# Tuning a nanobody against an Lsr2 family protein

A phenylalanine sits in the middle of a helical stretch of our target, an Lsr2 family protein, flanked by nonpolar and charged neighbours. The binder is a nanobody modelled against that stretch. Every structure and binding effect described here comes from computation, not measurement.

Target: MAQKIVTVYTDDLSGEEAEEVQTHTFSLNGINYEIDLVSENYDRLFEALAPFIKSGRKTGRTKRANQARRPEEGGPSADQLRAWARENNYHINNRGRVPASIREAYNKAH

Starting nanobody: DVQLVESGGGLVQPGGSLRLSCVASGFKFEGRLMGWVRQAPGKGLEWVSDIFPSGTAYYADSVKGRFAISRDNAKNTLYLQMNRLKPEDTAVYYCARHSRSEFSFEAEAWQIAGQGTQVTVSS

This is the structural model for those sequences.
Amino acid sequence: MAQKIVTVYTDDLSGEEAEEVQTHTFSLNGINYEIDLVSENYDRLFEALAPFIKSGRKTGRTKRANQARRPEEGGPSADQLRAWARENNYHINNRGRVPASIREAYNKAH
Amino acid sequence: DVQLVESGGGLVQPGGSLRLSCVASGFKFEGRLMGWVRQAPGKGLEWVSDIFPSGTAYYADSVKGRFAISRDNAKNTLYLQMNRLKPEDTAVYYCARHSRSEFSFEAEAWQIAGQGTQVTVSS
């Protein structure tokens, strides 16, 4: 008997499960948030913020986004990516750098 | 396939009016933020106006009070009523769908799929 682990992604606003769910970030006065949304709920957030975005003065990217590369503490480790890739039938070496295509596939699935 | 077919352009004198239309297909038109962008000769793309599924509309300062965007979801059609046209409104006008790629209204966030419609304002 074969065993398969399936990762389920849930919209944070509705509780709905969907493969299209994507993680979005926003900040308000220095407090950072992440939220997982399907496309429809992303559009609702975008429309709600539109008047403020259109009226605001864009000052560029956040300083942390521009800082030197560092390990992504909120992102998956190389070992987690390898485990996920094996579970999803991608070819992956047991050691070394995780290919960008695998990381991109992980990000699209999550 | 996403398709956007613009029409209604033409040659008009300053102070005149035109109504542009854009018929959309290949996606759920009523659920998308839609807009108009334009390209004057030798210039880059300039955002003109957009309208949300809710009917809420926004305008560039250069056209505010003169242009009116609207949509008819039953006909999958986007409109732009252009009044009091000026020579600086001369451009190719494109119907555009917002890409959802980021929280941005800059020109790069808009997807164009049609040939556009030429508007020429000249005496």

Residues are numbered sequentially along each chain, with no antibody scheme. The phenylalanine is target Phe46, with acidic Asp43 and Glu47 nearby and basic Lys54 and Lys58 further along. Each trial makes its swaps in the nanobody, starting from the best design so far, and only improvements carry forward.

Trial 1. Y58K+S104P replaces Tyr58, which rests on target Pro51 and Lys54, and Ser104, which grazes target Phe46. Predicted affinity falls sharply, and no reliable binding arrangement emerges. The new lysine may repel target Lys54, or proline may distort its loop.

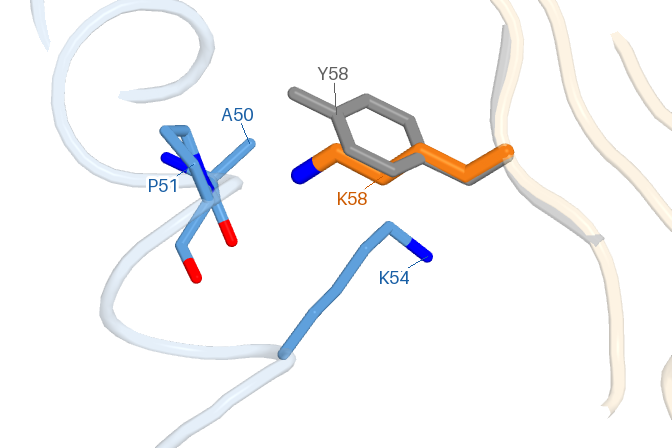
Y58K overlaid on the earlier pose, with the old side chain gray, the new one orange, and target Ala50, Pro51 and Lys54 blue. The close-ups each come from a single predicted structure, whose polar contacts are dashed; the text counts only contacts that most of the models share.

Trial 2. F103I shrinks a residue touching target Tyr42, Leu45, Phe46, Leu49 and Ile53. Predicted affinity rises, and the swap is kept. Isoleucine retains target Tyr42, Leu45 and Phe46, while target Lys54 trades its salt bridge with binder Asp50 for one with Asp61 and a hydrogen bond to the Tyr59 backbone. The smaller side chain may let the nanobody settle more comfortably.

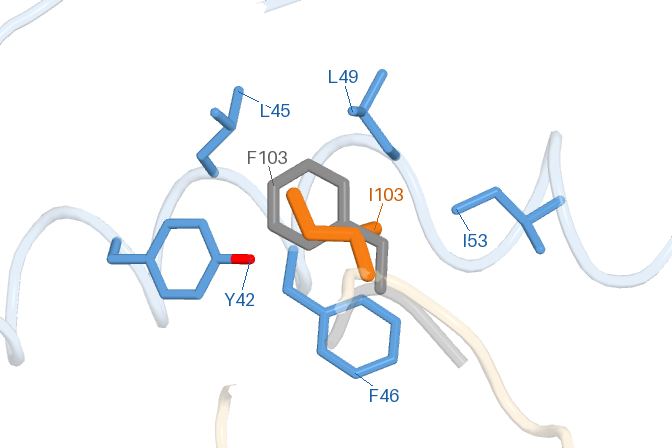
F103I with target Tyr42, Leu45, Phe46, Leu49 and Ile53.

Trial 3. E106G+E108D changes Glu106, salt-bridged to target Lys58, and Glu108, which has no lasting contact. The pair is predicted to be deleterious. Neither new residue holds the target, and the nanobody shifts. The lost charge pair is a plausible cause, though the swaps are not tested separately.

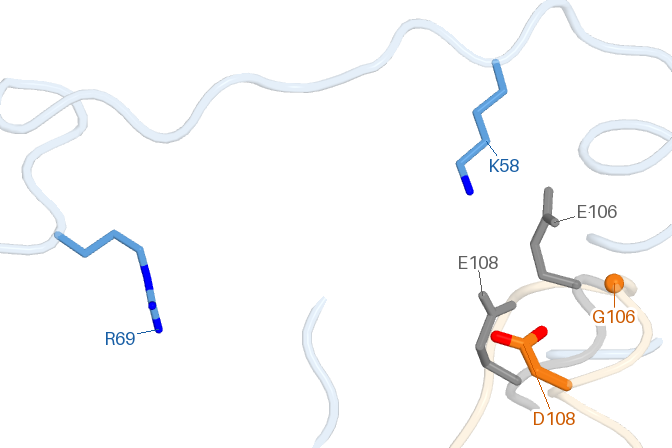
E106G+E108D with target Lys58 and Arg69.

Trial 4. G31K+E106D enlarges Gly31, which brushes target Asp43, and shortens the acid paired with target Lys58. Predicted affinity increases, so both swaps carry forward. Asp106 keeps the salt bridge, and Lys31 skims target Glu40 and Asp43. Positive charge near those acids might help, but neither swap can be credited alone.

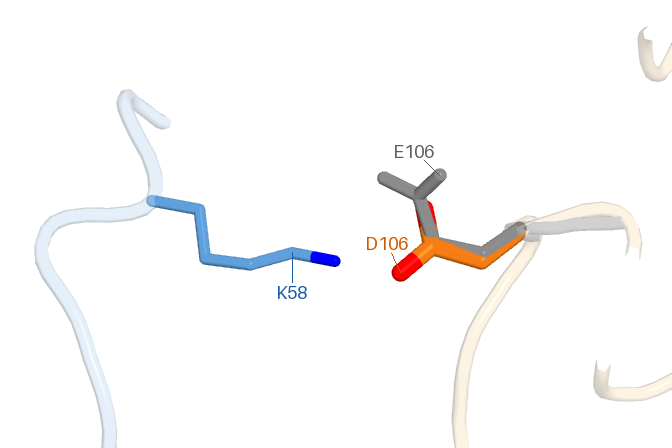
E106D with target Lys58, the old binder overlaid on the new pose.

Trial 5. F105L removes a ring lying against target Phe46, Ala50, Ile53 and Lys54. The result is expected to be a much weaker binder. Leucine reaches only Phe46 and Lys54, and the latter loses its links to binder Tyr59 and Asp61. Leucine probably cannot span the patch.

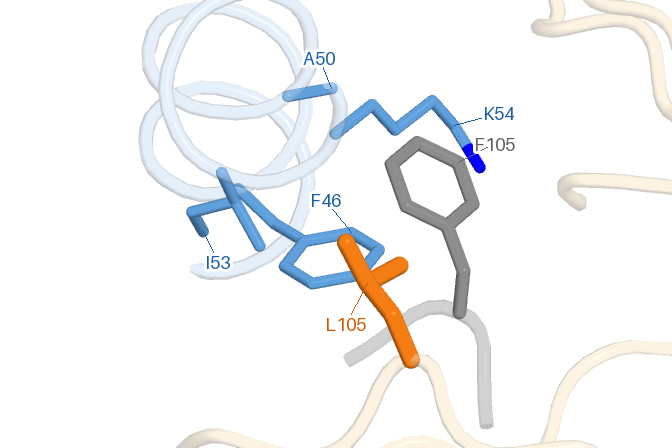
F105L with target Phe46, Ala50, Ile53 and Lys54.

Trial 6. F105I offers that same patch isoleucine in place of the ring. Predicted affinity decreases steeply. Ile105 touches only target Lys54, which again parts from binder Tyr59 and Asp61. Being hydrophobic is apparently not enough here.

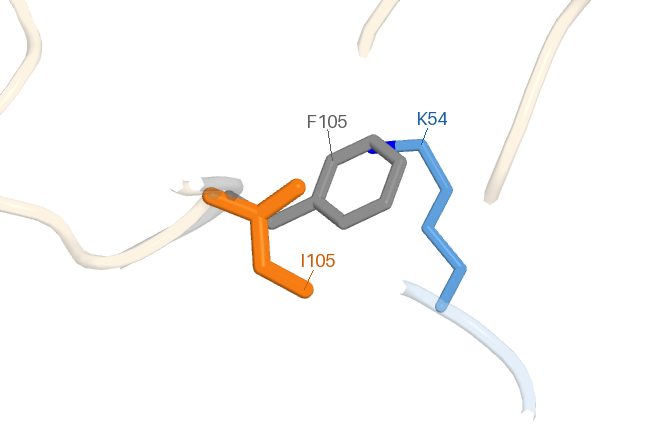
F105I with target Lys54, the old binder overlaid on the new pose.

Trial 7. L33G+F105L alters Leu33 and Phe105, both in contact with target Phe46. This is expected to reduce affinity greatly. The Gly33 backbone hydrogen-bonds to target Asp43, and Leu105 meets target Phe46, Ile53 and Lys54 but misses Ala50. Given trial 5, F105L could account for the loss by itself.

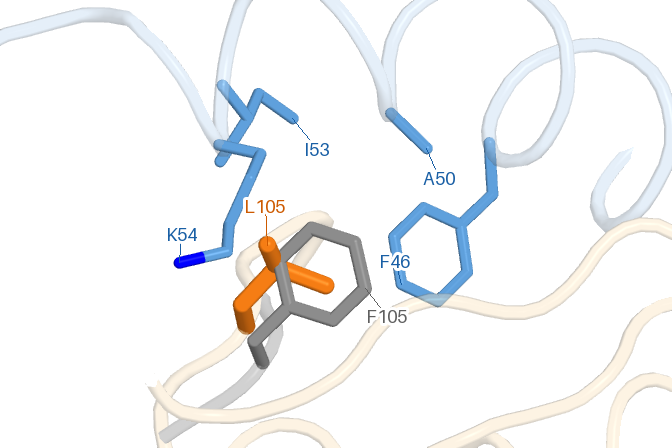
F105L with target Phe46, Ala50, Ile53 and Lys54.

Trial 8. S104M lengthens a serine that lightly touches target Phe46 and Lys58. It is predicted to be strongly deleterious. Methionine only grazes Lys58, the nanobody moves, and binder Leu33 leaves target Phe46. The extra bulk may disturb how the loop sits.

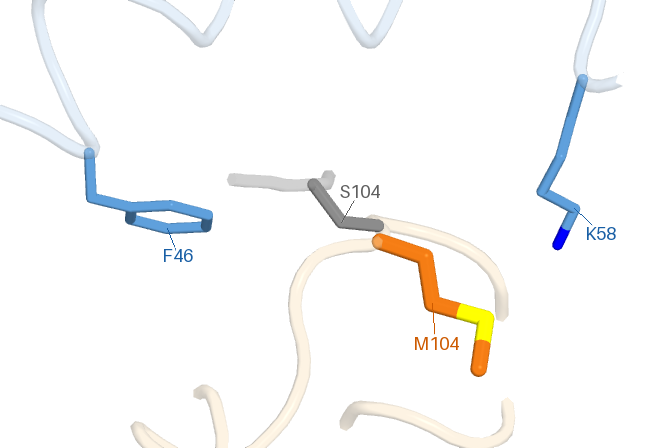
S104M with target Phe46 and Lys58.

Trial 9. S54D+Y58W replaces Ser54, hydrogen-bonded to target Glu47, and Tyr58, which now covers target Ala50, Pro51 and Lys54. Predicted affinity falls a long way, and the nanobody cannot be placed with confidence. Aspartate may repel Glu47, or tryptophan may be too large.

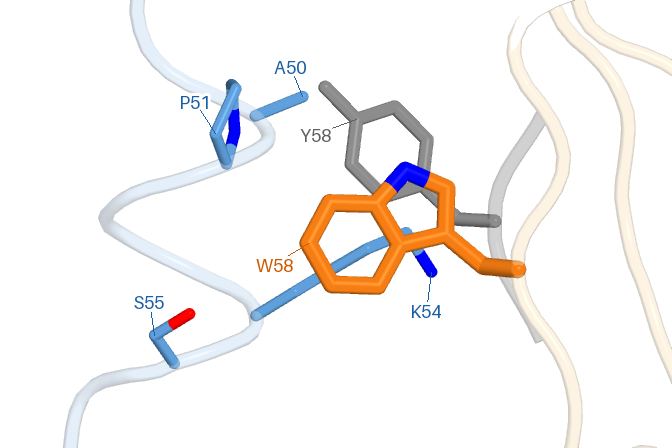
Y58W with target Ala50, Pro51, Lys54 and Ser55.

Trial 10. S104L puts a branched hydrophobe where serine skims target Phe46 and Lys58. Predicted affinity decreases sharply. Leucine gains packing against target Phe46 and Ala50, but binder Asp61 and Glu102 lose their salt bridges to target Lys54 and Arg61. The local gain seems to cost fit elsewhere.

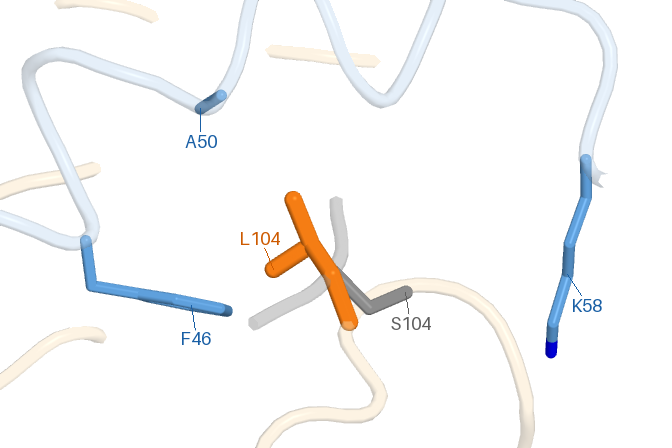
S104L with target Phe46, Ala50 and Lys58.

Trial 11. T56Y replaces a threonine in glancing contact with target Glu47. A far weaker binder is expected. Tyrosine finds no stable partner and the nanobody shifts, but the contacts do not explain so large a loss.

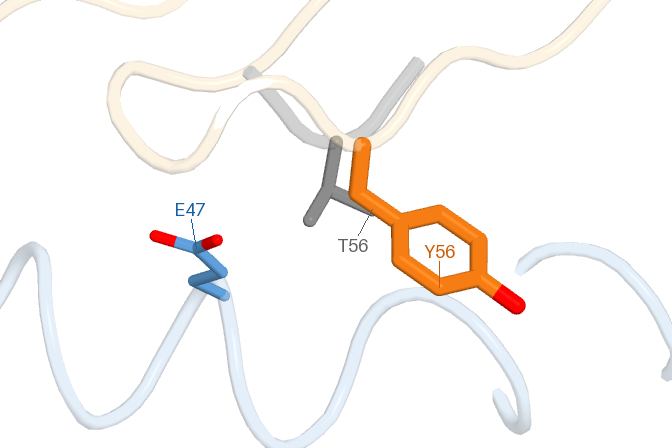
T56Y with target Glu47.

Trial 12. S104D turns the serine beside target Phe46 and Lys58 into an acid. Predicted affinity falls steeply. Asp104 forms a salt bridge with target Lys58, but the nanobody moves, and binder Tyr59, Asp61 and Glu102 lose their polar links. As with methionine and leucine, the loop may not accommodate something larger than serine.

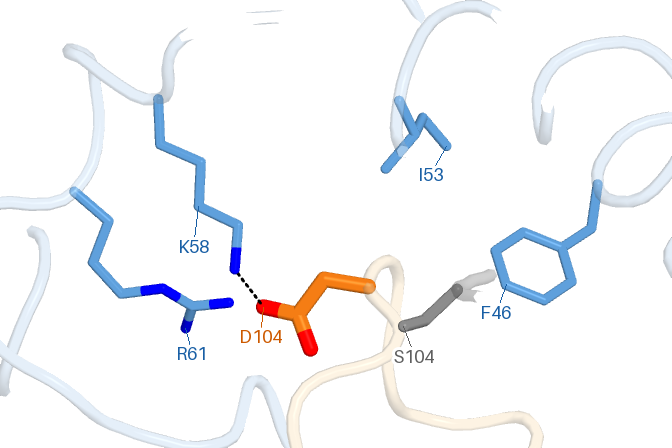
S104D with target Phe46, Ile53, Lys58 and Arg61.

Trial 13. L33I moves the branch point of a side chain leaning on target Phe46. The swap is predicted to be beneficial and joins the best design so far. Isoleucine keeps Phe46 and also reaches target Asp43, suggesting a closer match to the helix surface.

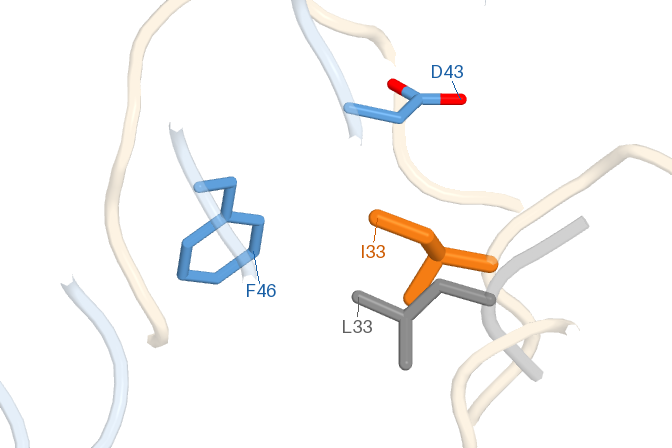
L33I with target Asp43 and Phe46.

Trial 14. S54F+F105V changes the serine bonded to target Glu47 and the ring over target Phe46, Ala50, Ile53 and Lys54. Predicted affinity decreases greatly, with no dependable model of the complex. Phe54 lacks serine's hydroxyl and Val105 offers little surface, so either could be responsible.

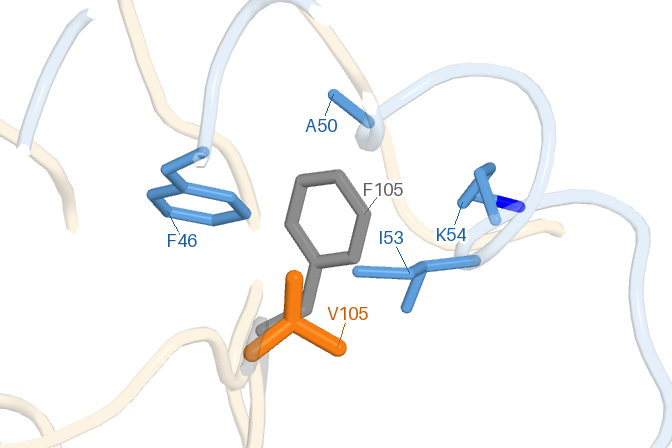
F105V overlaid on the earlier pose, with target Phe46, Ala50, Ile53 and Lys54.

Trial 15. E102W+I103W replaces Glu102, paired with target Arg61, and Ile103, nestled against target Tyr42, Leu45 and Phe46. The combination is predicted to be strongly deleterious. Trp102 forfeits the salt bridge and merely brushes target Tyr42 and Phe46. Trp103 adds target Leu49, but the nanobody shifts and loses packing elsewhere, perhaps through crowding.

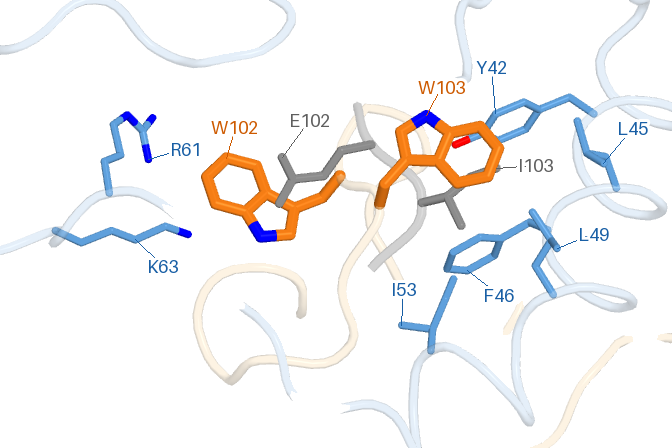
E102W+I103W with target residues including Tyr42, Leu45, Phe46, Leu49 and Arg61.

Trial 16. Y58T trims the ring resting on target Ala50, Pro51 and Lys54. It is predicted to be roughly neutral, and tyrosine stays. Threonine holds only Lys54, which suggests that the ring's other contacts add little.

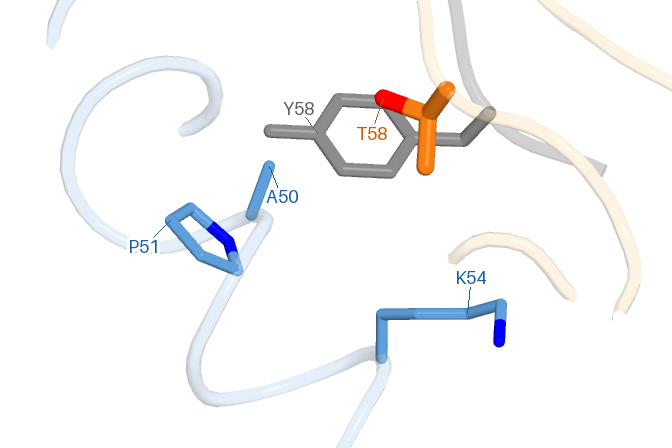
Y58T with target Ala50, Pro51 and Lys54.

Trial 17. I103R+F105M changes both residues covering the target's nonpolar strip from Tyr42 to Ile53. Predicted affinity falls sharply, and no convincing complex forms in the model. Burying arginine's charge is probably costly, and flexible methionine may be a poor substitute for a ring.

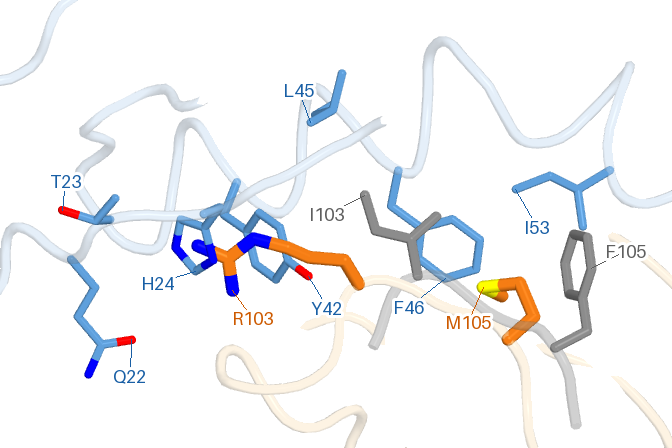
I103R+F105M overlaid on the earlier pose, with target residues including Tyr42, Leu45, Phe46 and Ile53.

Trial 18. F52S+F105R removes Phe52, which lies on target Phe46, Glu47 and Ala50, along with Phe105 on the overlapping patch. This is expected to reduce affinity severely. The nanobody's position becomes uncertain, plausibly because polar side chains now face a largely nonpolar surface.

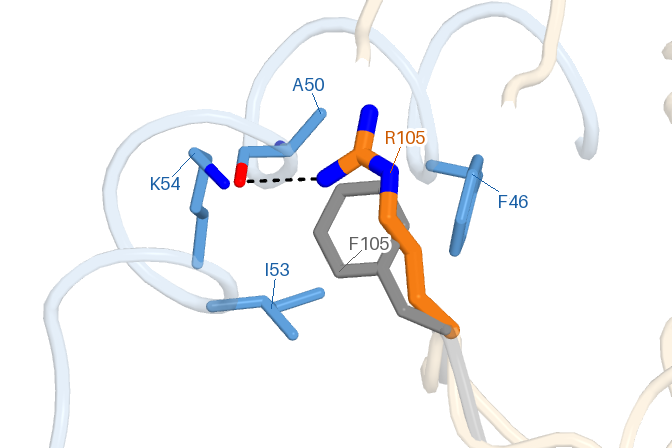
F105R with target Phe46, Ala50, Ile53 and Lys54.

Trial 19. K31R exchanges the lysine hovering by target Glu40 and Asp43 for arginine. Predicted affinity is about unchanged, so lysine remains. Arg31 packs against target Glu40 and forms a salt bridge with it, while the nanobody shifts. An exposed charge pair may gain little over contact with water.

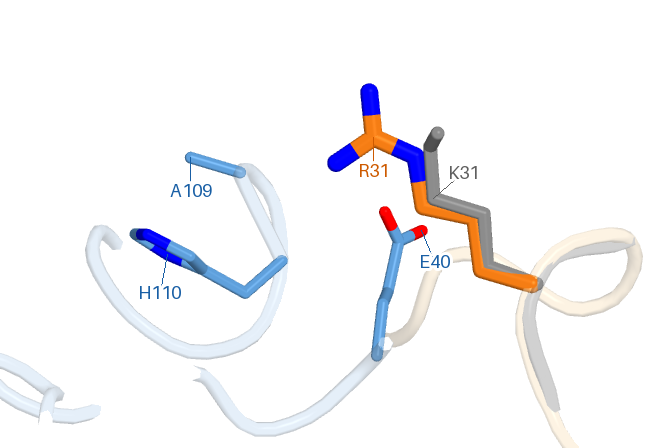
K31R with target Glu40, Ala109 and His110, the old binder overlaid on the new pose.

The best design overall carries G31K+L33I+F103I+E106D. It is expected to be a much stronger binder than the starting nanobody, although its interface is modelled with only moderate confidence.

Final nanobody: DVQLVESGGGLVQPGGSLRLSCVASGFKFEKRIMGWVRQAPGKGLEWVSDIFPSGTAYYADSVKGRFAISRDNAKNTLYLQMNRLKPEDTAVYYCARHSRSEISFDAEAWQIAGQGTQVTVSS

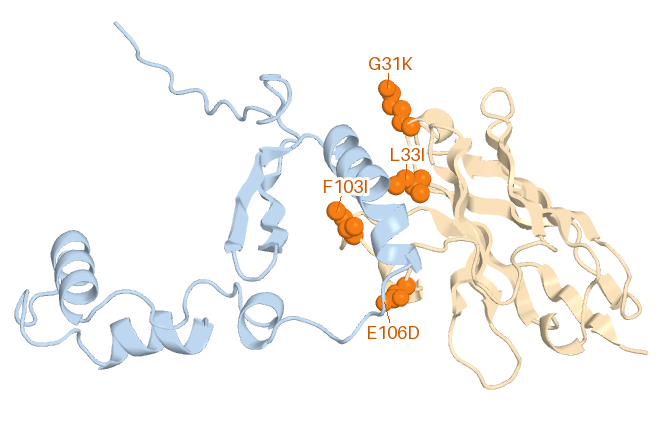
The final complex, with the target pale blue, the binder pale orange, and side chains that differ from the start as orange spheres.

What does this target want? The predictions favor a well-fitted nonpolar cover for target Phe46 and its neighbours, supplied by binder Ile33, Phe52, Ile103 and Phe105, with His98 alongside. Shape matters: isoleucine is preferred to leucine at 33 and to phenylalanine at 103, whereas every design without phenylalanine at 105 fares much worse.

Around that core, the predictions favor keeping complementary polar partners. Binder Asp61, Glu102 and Asp106 pair with target Lys54, Arg61 and Lys58, while binder Arg100 and Ser54 meet target Asp43 and Glu47. There is some freedom at binder position 31, which takes lysine or arginine, and at 58, which takes tyrosine or threonine.

The predictions argue against enlarging binder Ser104, putting tyrosine at 56 and, less certainly, bringing charge or tryptophan bulk into the core. They also favor judging the interface as a whole, since a new contact can come with the loss of existing ones.